User: The target is an HNH nuclease domain-containing protein: MKNNEKEVLKCKKLLLDFKSSGCILCGEKEPVALDLHHIDESTKDANVSDLMRRGTKRLIDEMNKCVVLCANCHRKVHAGILELGR

The starting binder is a nanobody: QVQLVESGGGLVQAGGSLRLSCAASGYTSSIVYNGWYRQAPGKERELVAGINVRSGSTYYADSVKGRFTISRDNAKNTVYLQMNSLKPEDTAVYYCAAYAYRGRLKAYWGQGTQVTVSS

Where do they meet?

Advisor: Every structure and binding outcome here is predicted rather than measured. Numbering runs sequentially along each chain, not by an antibody scheme.

Binder Y33 in CDR1 lies against target I39, K65 and V67 and hydrogen-bonds to the backbone of target N64, while Y59 in CDR2 covers target D61, N64 and K65. CDR3 reaches target L25, I39, D40, V77 and E83. The framework takes part too: binder Y37 hydrogen-bonds to target D40, and binder D62 and K65 form salt bridges with target K57 and D61, respectively.

User: What does Y33V+N52W do to the binder?

Advisor: The model finds it far less likely to bind, with no reliable pose. Valine lacks the reach and hydroxyl of binder Y33, while tryptophan adds bulk where N52, in CDR2, only grazes target C66 and V67. Either could be responsible. The starting design remains the parent, the best design so far.

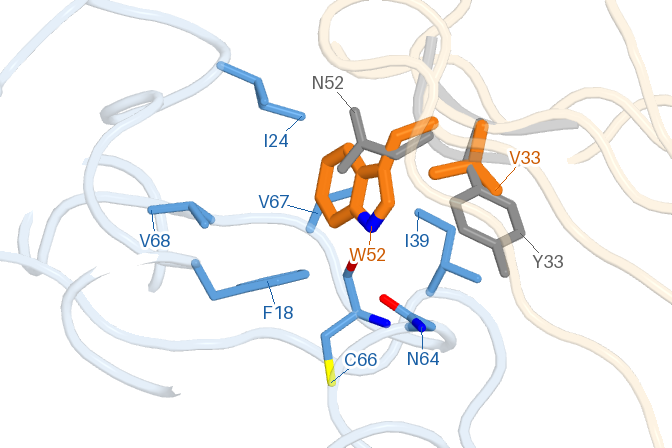
Y33V+N52W is overlaid on the parent's pose near target I39, N64, C66 and V67, with old side chains gray, new ones orange and target residues blue. In every panel, a dashed line is a polar contact in that particular model; some don't hold up in repeat predictions, and the text doesn't count them.

User: How about Y101K+R104N in CDR3?

Advisor: Binding is predicted to be less likely. In the parent, Y101 rests on target L25 and V77, and R104 forms a salt bridge with target E83. The variant's placement is uncertain, but putting a charge on a hydrophobic patch and removing an ion pair could both hurt.

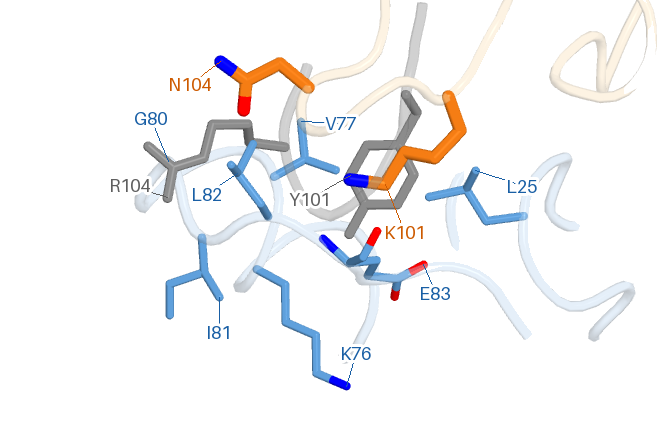
Y101K+R104N is shown with target L25, V77 and E83.

User: And S57K+Y99W?

Advisor: This variant is far more likely to bind, by the model, and becomes the parent. In CDR2, S57 only brushes target F18 and N64, whereas the longer lysine lies along F18 and forms a salt bridge with target D17. In CDR3, tryptophan keeps tyrosine's packing against target I39 and D40, trading a hydrogen bond to D40 for one to the I39 backbone. The gains apparently outweigh binder R54 losing its hydrogen bond to the target C23 backbone, though neither substitution can be credited alone.

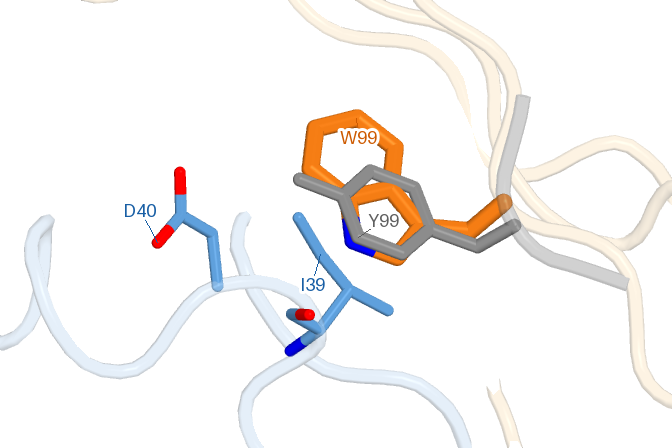
Y99W is shown beside target I39 and D40.

User: What happens with W99F+Y101F?

Advisor: It is far less likely to bind than the new parent, the model says, and its pose differs. Binder F99 touches target I39 and V67, losing the D40 contact and the backbone hydrogen bond, which a phenyl ring cannot donate. Binder F101 keeps target L25 but loses V77. Aromatic character alone seems insufficient at one or both positions.

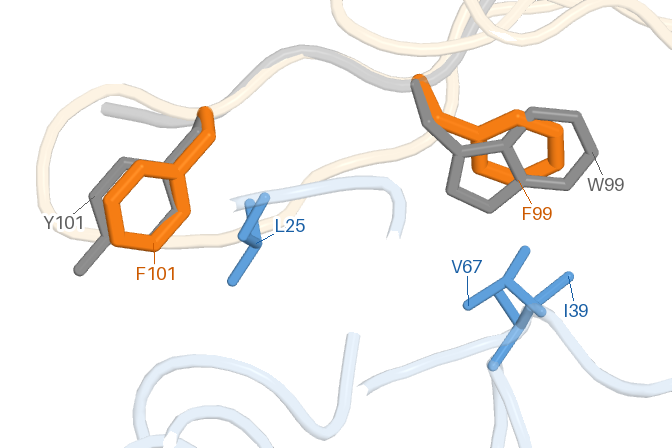
W99F+Y101F appears near target L25, I39 and V67, with the parent overlaid on the variant's pose.

User: What about Y33F+W99F?

Advisor: By the model, binding is far less likely. No dependable pose emerges, but both substitutions remove hydrogen-bond donors that meet the target backbone in the parent, at N64 and I39. Those bonds may help hold the rings in place.

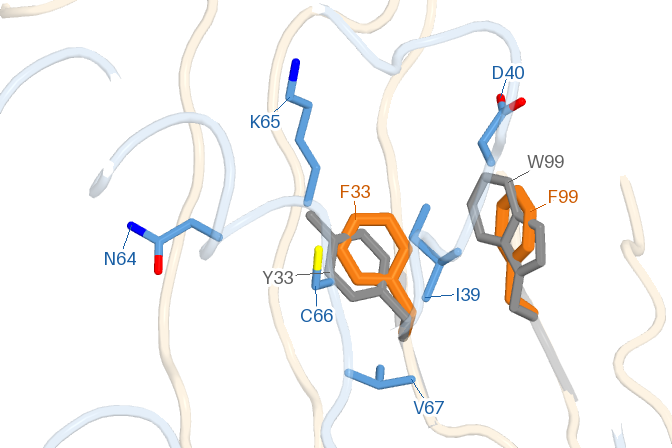
Y33F+W99F is overlaid on the parent's pose beside target I39, D40 and N64.

User: And Y33F+Y101F?

Advisor: This pair is also predicted to be much less likely to bind, and its position is unresolved. The rings that meet target I39 and L25 in the parent remain, and only two hydroxyls go. At least one seems important, plausibly that of binder Y33, which bonds to target N64.

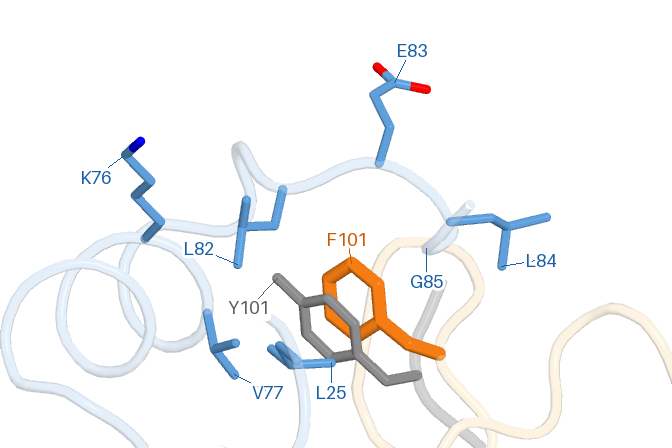
Y101F is shown with target L25, K76 and V77.

User: How does Y101F+L105Q fare?

Advisor: The model makes it far less likely to bind and cannot place it reliably. Besides removing the hydroxyl of binder Y101, it puts a polar amide where L105, in CDR3, leans on target I39, which may spoil a hydrophobic contact.

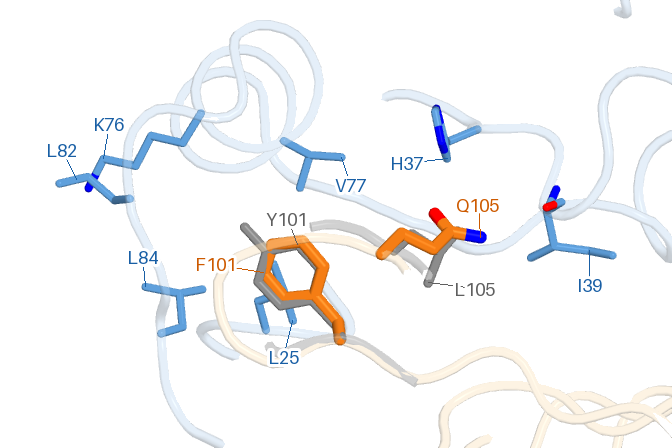
Y101F+L105Q is overlaid on the parent's pose near target L25, I39 and V77.

User: What of Y59N+L105E?

Advisor: Predicted binding becomes far less likely. Asparagine probably cannot span target D61, N64 and K65 as binder Y59 does, and glutamate would bring a charge against target I39. Without a trustworthy pose, both explanations remain inferences.

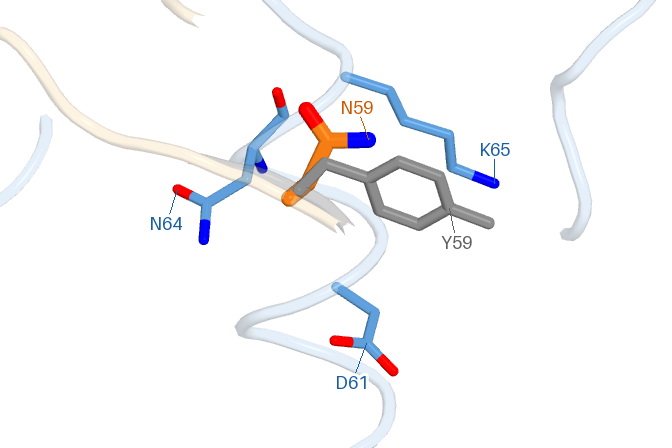
Y59N is overlaid on the parent's pose against target D61, N64 and K65.

User: And R54W+R102Y?

Advisor: It is less likely to bind, by the model. Binder R54 in CDR2 rests on target I24; tryptophan keeps that contact and adds packing and a backbone hydrogen bond at target S21. CDR3 position 102 has no stable target contact with either side chain. The contacts do not explain the decline.

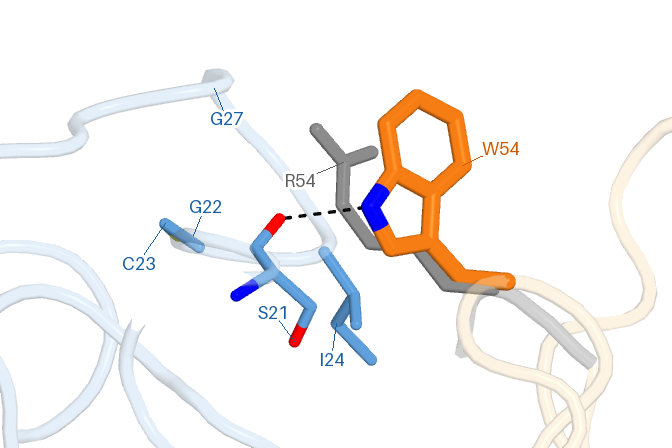
R54W is shown with target S21, C23 and I24.

User: What does Y27R+Y59L give?

Advisor: A variant the model considers much less likely to bind, with no settled pose. Binder Y27 in CDR1 makes no lasting target contact, so suspicion falls on losing the Y59 ring from target D61, N64 and K65. Still, arginine could disturb CDR1 indirectly.

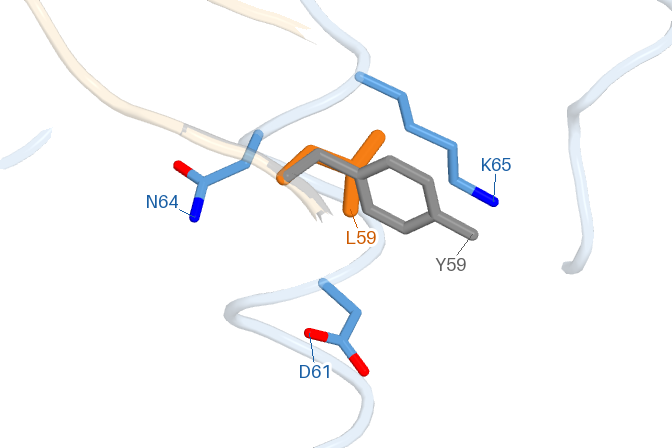
Y59L is overlaid on the parent's pose beside target D61, N64 and K65.

User: How about Y27D+V32E?

Advisor: Binding is far less likely in the prediction, and the pose is uncertain. Binder V32 sits against target I24, a nonpolar partner that offers a carboxylate nothing in return for lost water. Two new negative charges might also reshape CDR1.

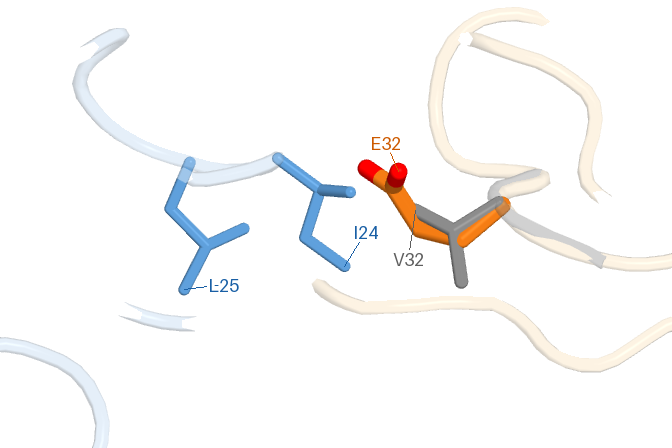
V32E is overlaid on the parent's pose next to target I24 and L25.

User: And Y101R+R102G?

Advisor: The model judges it far less likely to bind and finds no convincing placement. Arginine replaces the ring lying on target L25 and V77 with a flexible, charged chain. Glycine removes no steady target contact but may loosen CDR3.

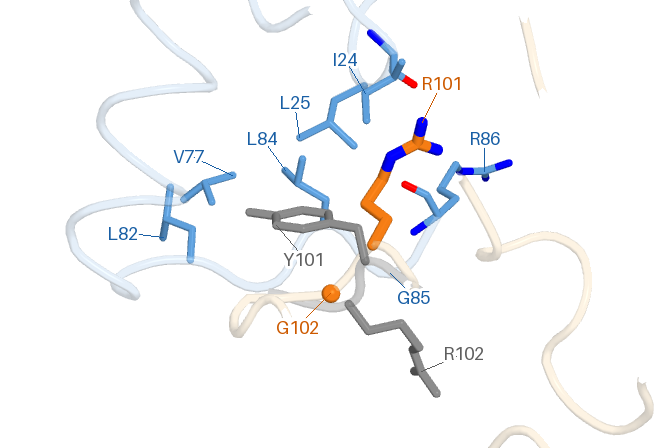
Y101R+R102G is overlaid on the parent's pose near target L25, V77 and L84.

User: What about N52V+R54N, both in CDR2?

Advisor: This one is far less likely to bind, by the model. Valine removes the amide near target C66 and V67, and asparagine may be too short to cover target I24 as arginine does. There is no reliable pose to check either idea against.

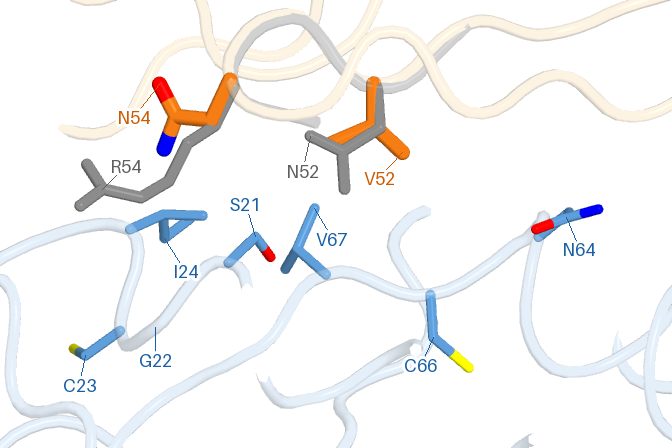
N52V+R54N is overlaid on the parent's pose with target I24, C66 and V67.

User: And R102P+L105I?

Advisor: It comes out much less likely to bind in the model, with its placement unclear. Proline restricts the backbone and could bend CDR3 even from a position without steady target contact. Isoleucine stays hydrophobic but branches closer to the backbone than leucine, so it may fit differently against target I39.

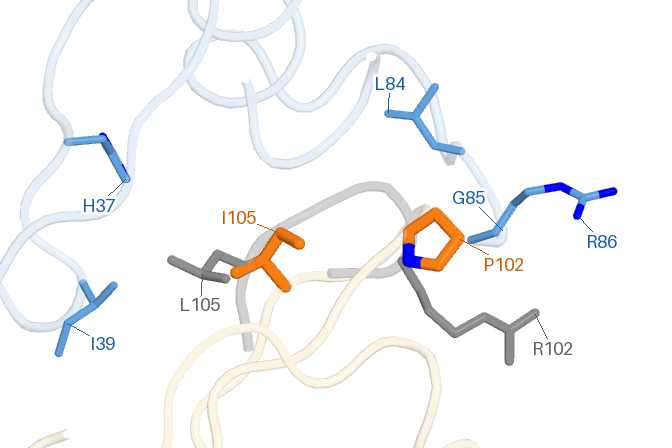
R102P+L105I is overlaid on the parent's pose near target H37, I39 and L84.

User: What happens with N52R+R54L?

Advisor: According to the model, binding is far less likely, and no pose is convincing. Arginine may be too long for the space beside target C66, while leucine, although chemically suited to target I24, lacks the reach of binder R54.

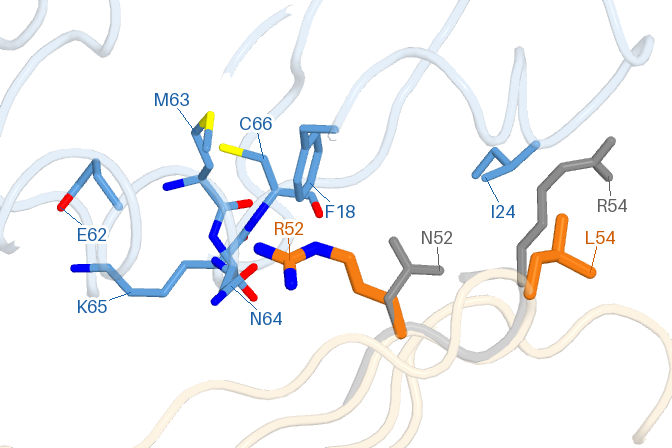
N52R+R54L is overlaid on the parent's pose beside target I24, N64 and C66.

User: How does Y33M+Y59W do?

Advisor: It is predicted to be far less likely to bind. Methionine gives up both the ring against target I39 and V67 and the hydrogen bond to target N64, and tryptophan may crowd the surface around target D61 and K65. The new contacts cannot be assigned with confidence.

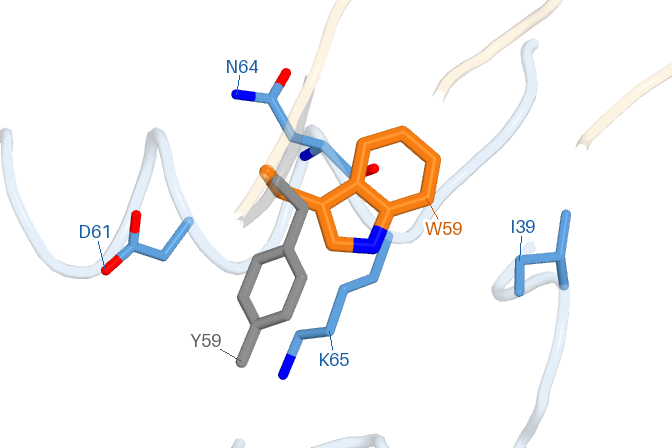
Y59W is overlaid on the parent's pose against target D61, N64 and K65.

User: And Y33N+R102S?

Advisor: Again the model finds binding far less likely, without a dependable pose. Asparagine can donate a hydrogen bond, but probably cannot reach target N64 or cover target I39 and V67 as tyrosine does. Serine removes no steady contact, though it could affect CDR3.

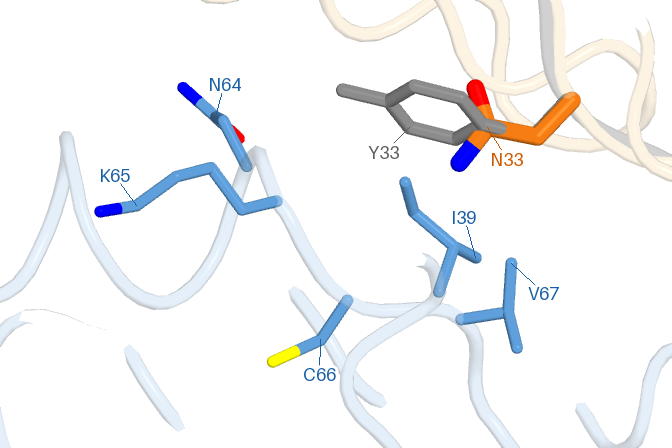
Y33N is overlaid on the parent's pose near target I39, N64 and V67.

User: What about Y27F+S55N?

Advisor: This variant is more likely to bind, by the model, and becomes the parent. Binder S55 in CDR2 only skims target S21, whereas asparagine hydrogen-bonds to the backbone of target F18. Binder position 27 has no stable target contact before or after. The longer polar side chain is a plausible cause, but no variant isolates it.

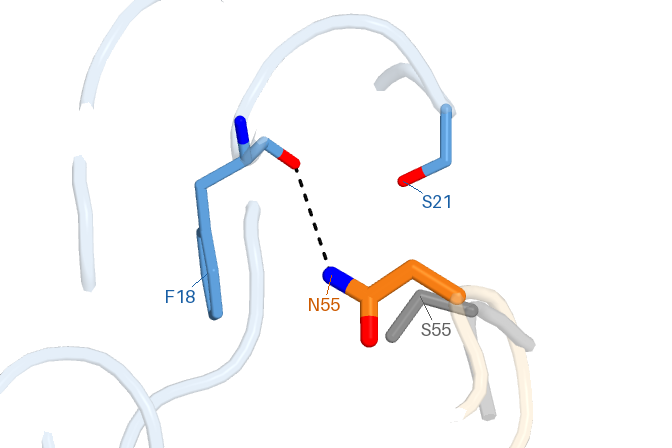
S55N is shown with target F18 and S21.

User: Which design is best overall?

Advisor: The one carrying Y27F+S55N+S57K+Y99W, which has a confidently predicted interface and is far more likely to bind than the start, by the model: QVQLVESGGGLVQAGGSLRLSCAASGFTSSIVYNGWYRQAPGKERELVAGINVRNGKTYYADSVKGRFTISRDNAKNTVYLQMNSLKPEDTAVYYCAAWAYRGRLKAYWGQGTQVTVSS

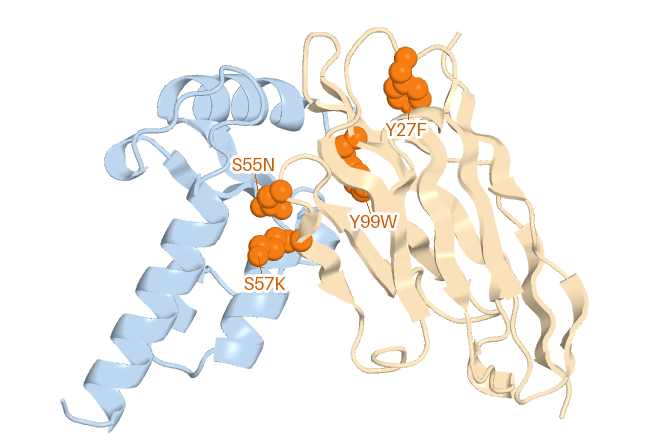
The final complex shows the target in pale blue and the binder in pale orange, with Y27F+S55N+S57K+Y99W as orange spheres.

User: So what does this target want from a binder?

Advisor: The predictions favor aromatic packing combined with hydrogen bonds to the target's backbone. Binder Y33 and W99 do both, sharing target I39 and bonding to the backbone at target N64 and I39, respectively. Binder Y59 covers target D61, N64 and K65, and binder Y101 covers target L25. Nonpolar binder V32 and L105 meet target I24 and, in the final complex, V77.

In CDR2, they favor polar side chains of suitable length. Binder N52, R54 and N55 bond to the backbone of target C66, S21 and F18, respectively, and binder K57 pairs with target D17. The framework's contacts with target D40, K57 and D61 persist, though no variant tests them.

Because the substitutions come in pairs, individual effects are inferred. With that caution, the predictions argue against replacing binder Y33, Y59, W99 or Y101, even with another aromatic; against charges at binder 32, 101 or 105; and against glycine or proline at binder 102. They favor keeping those rings and their polar groups while lengthening small CDR2 side chains toward a nearby acid or backbone partner.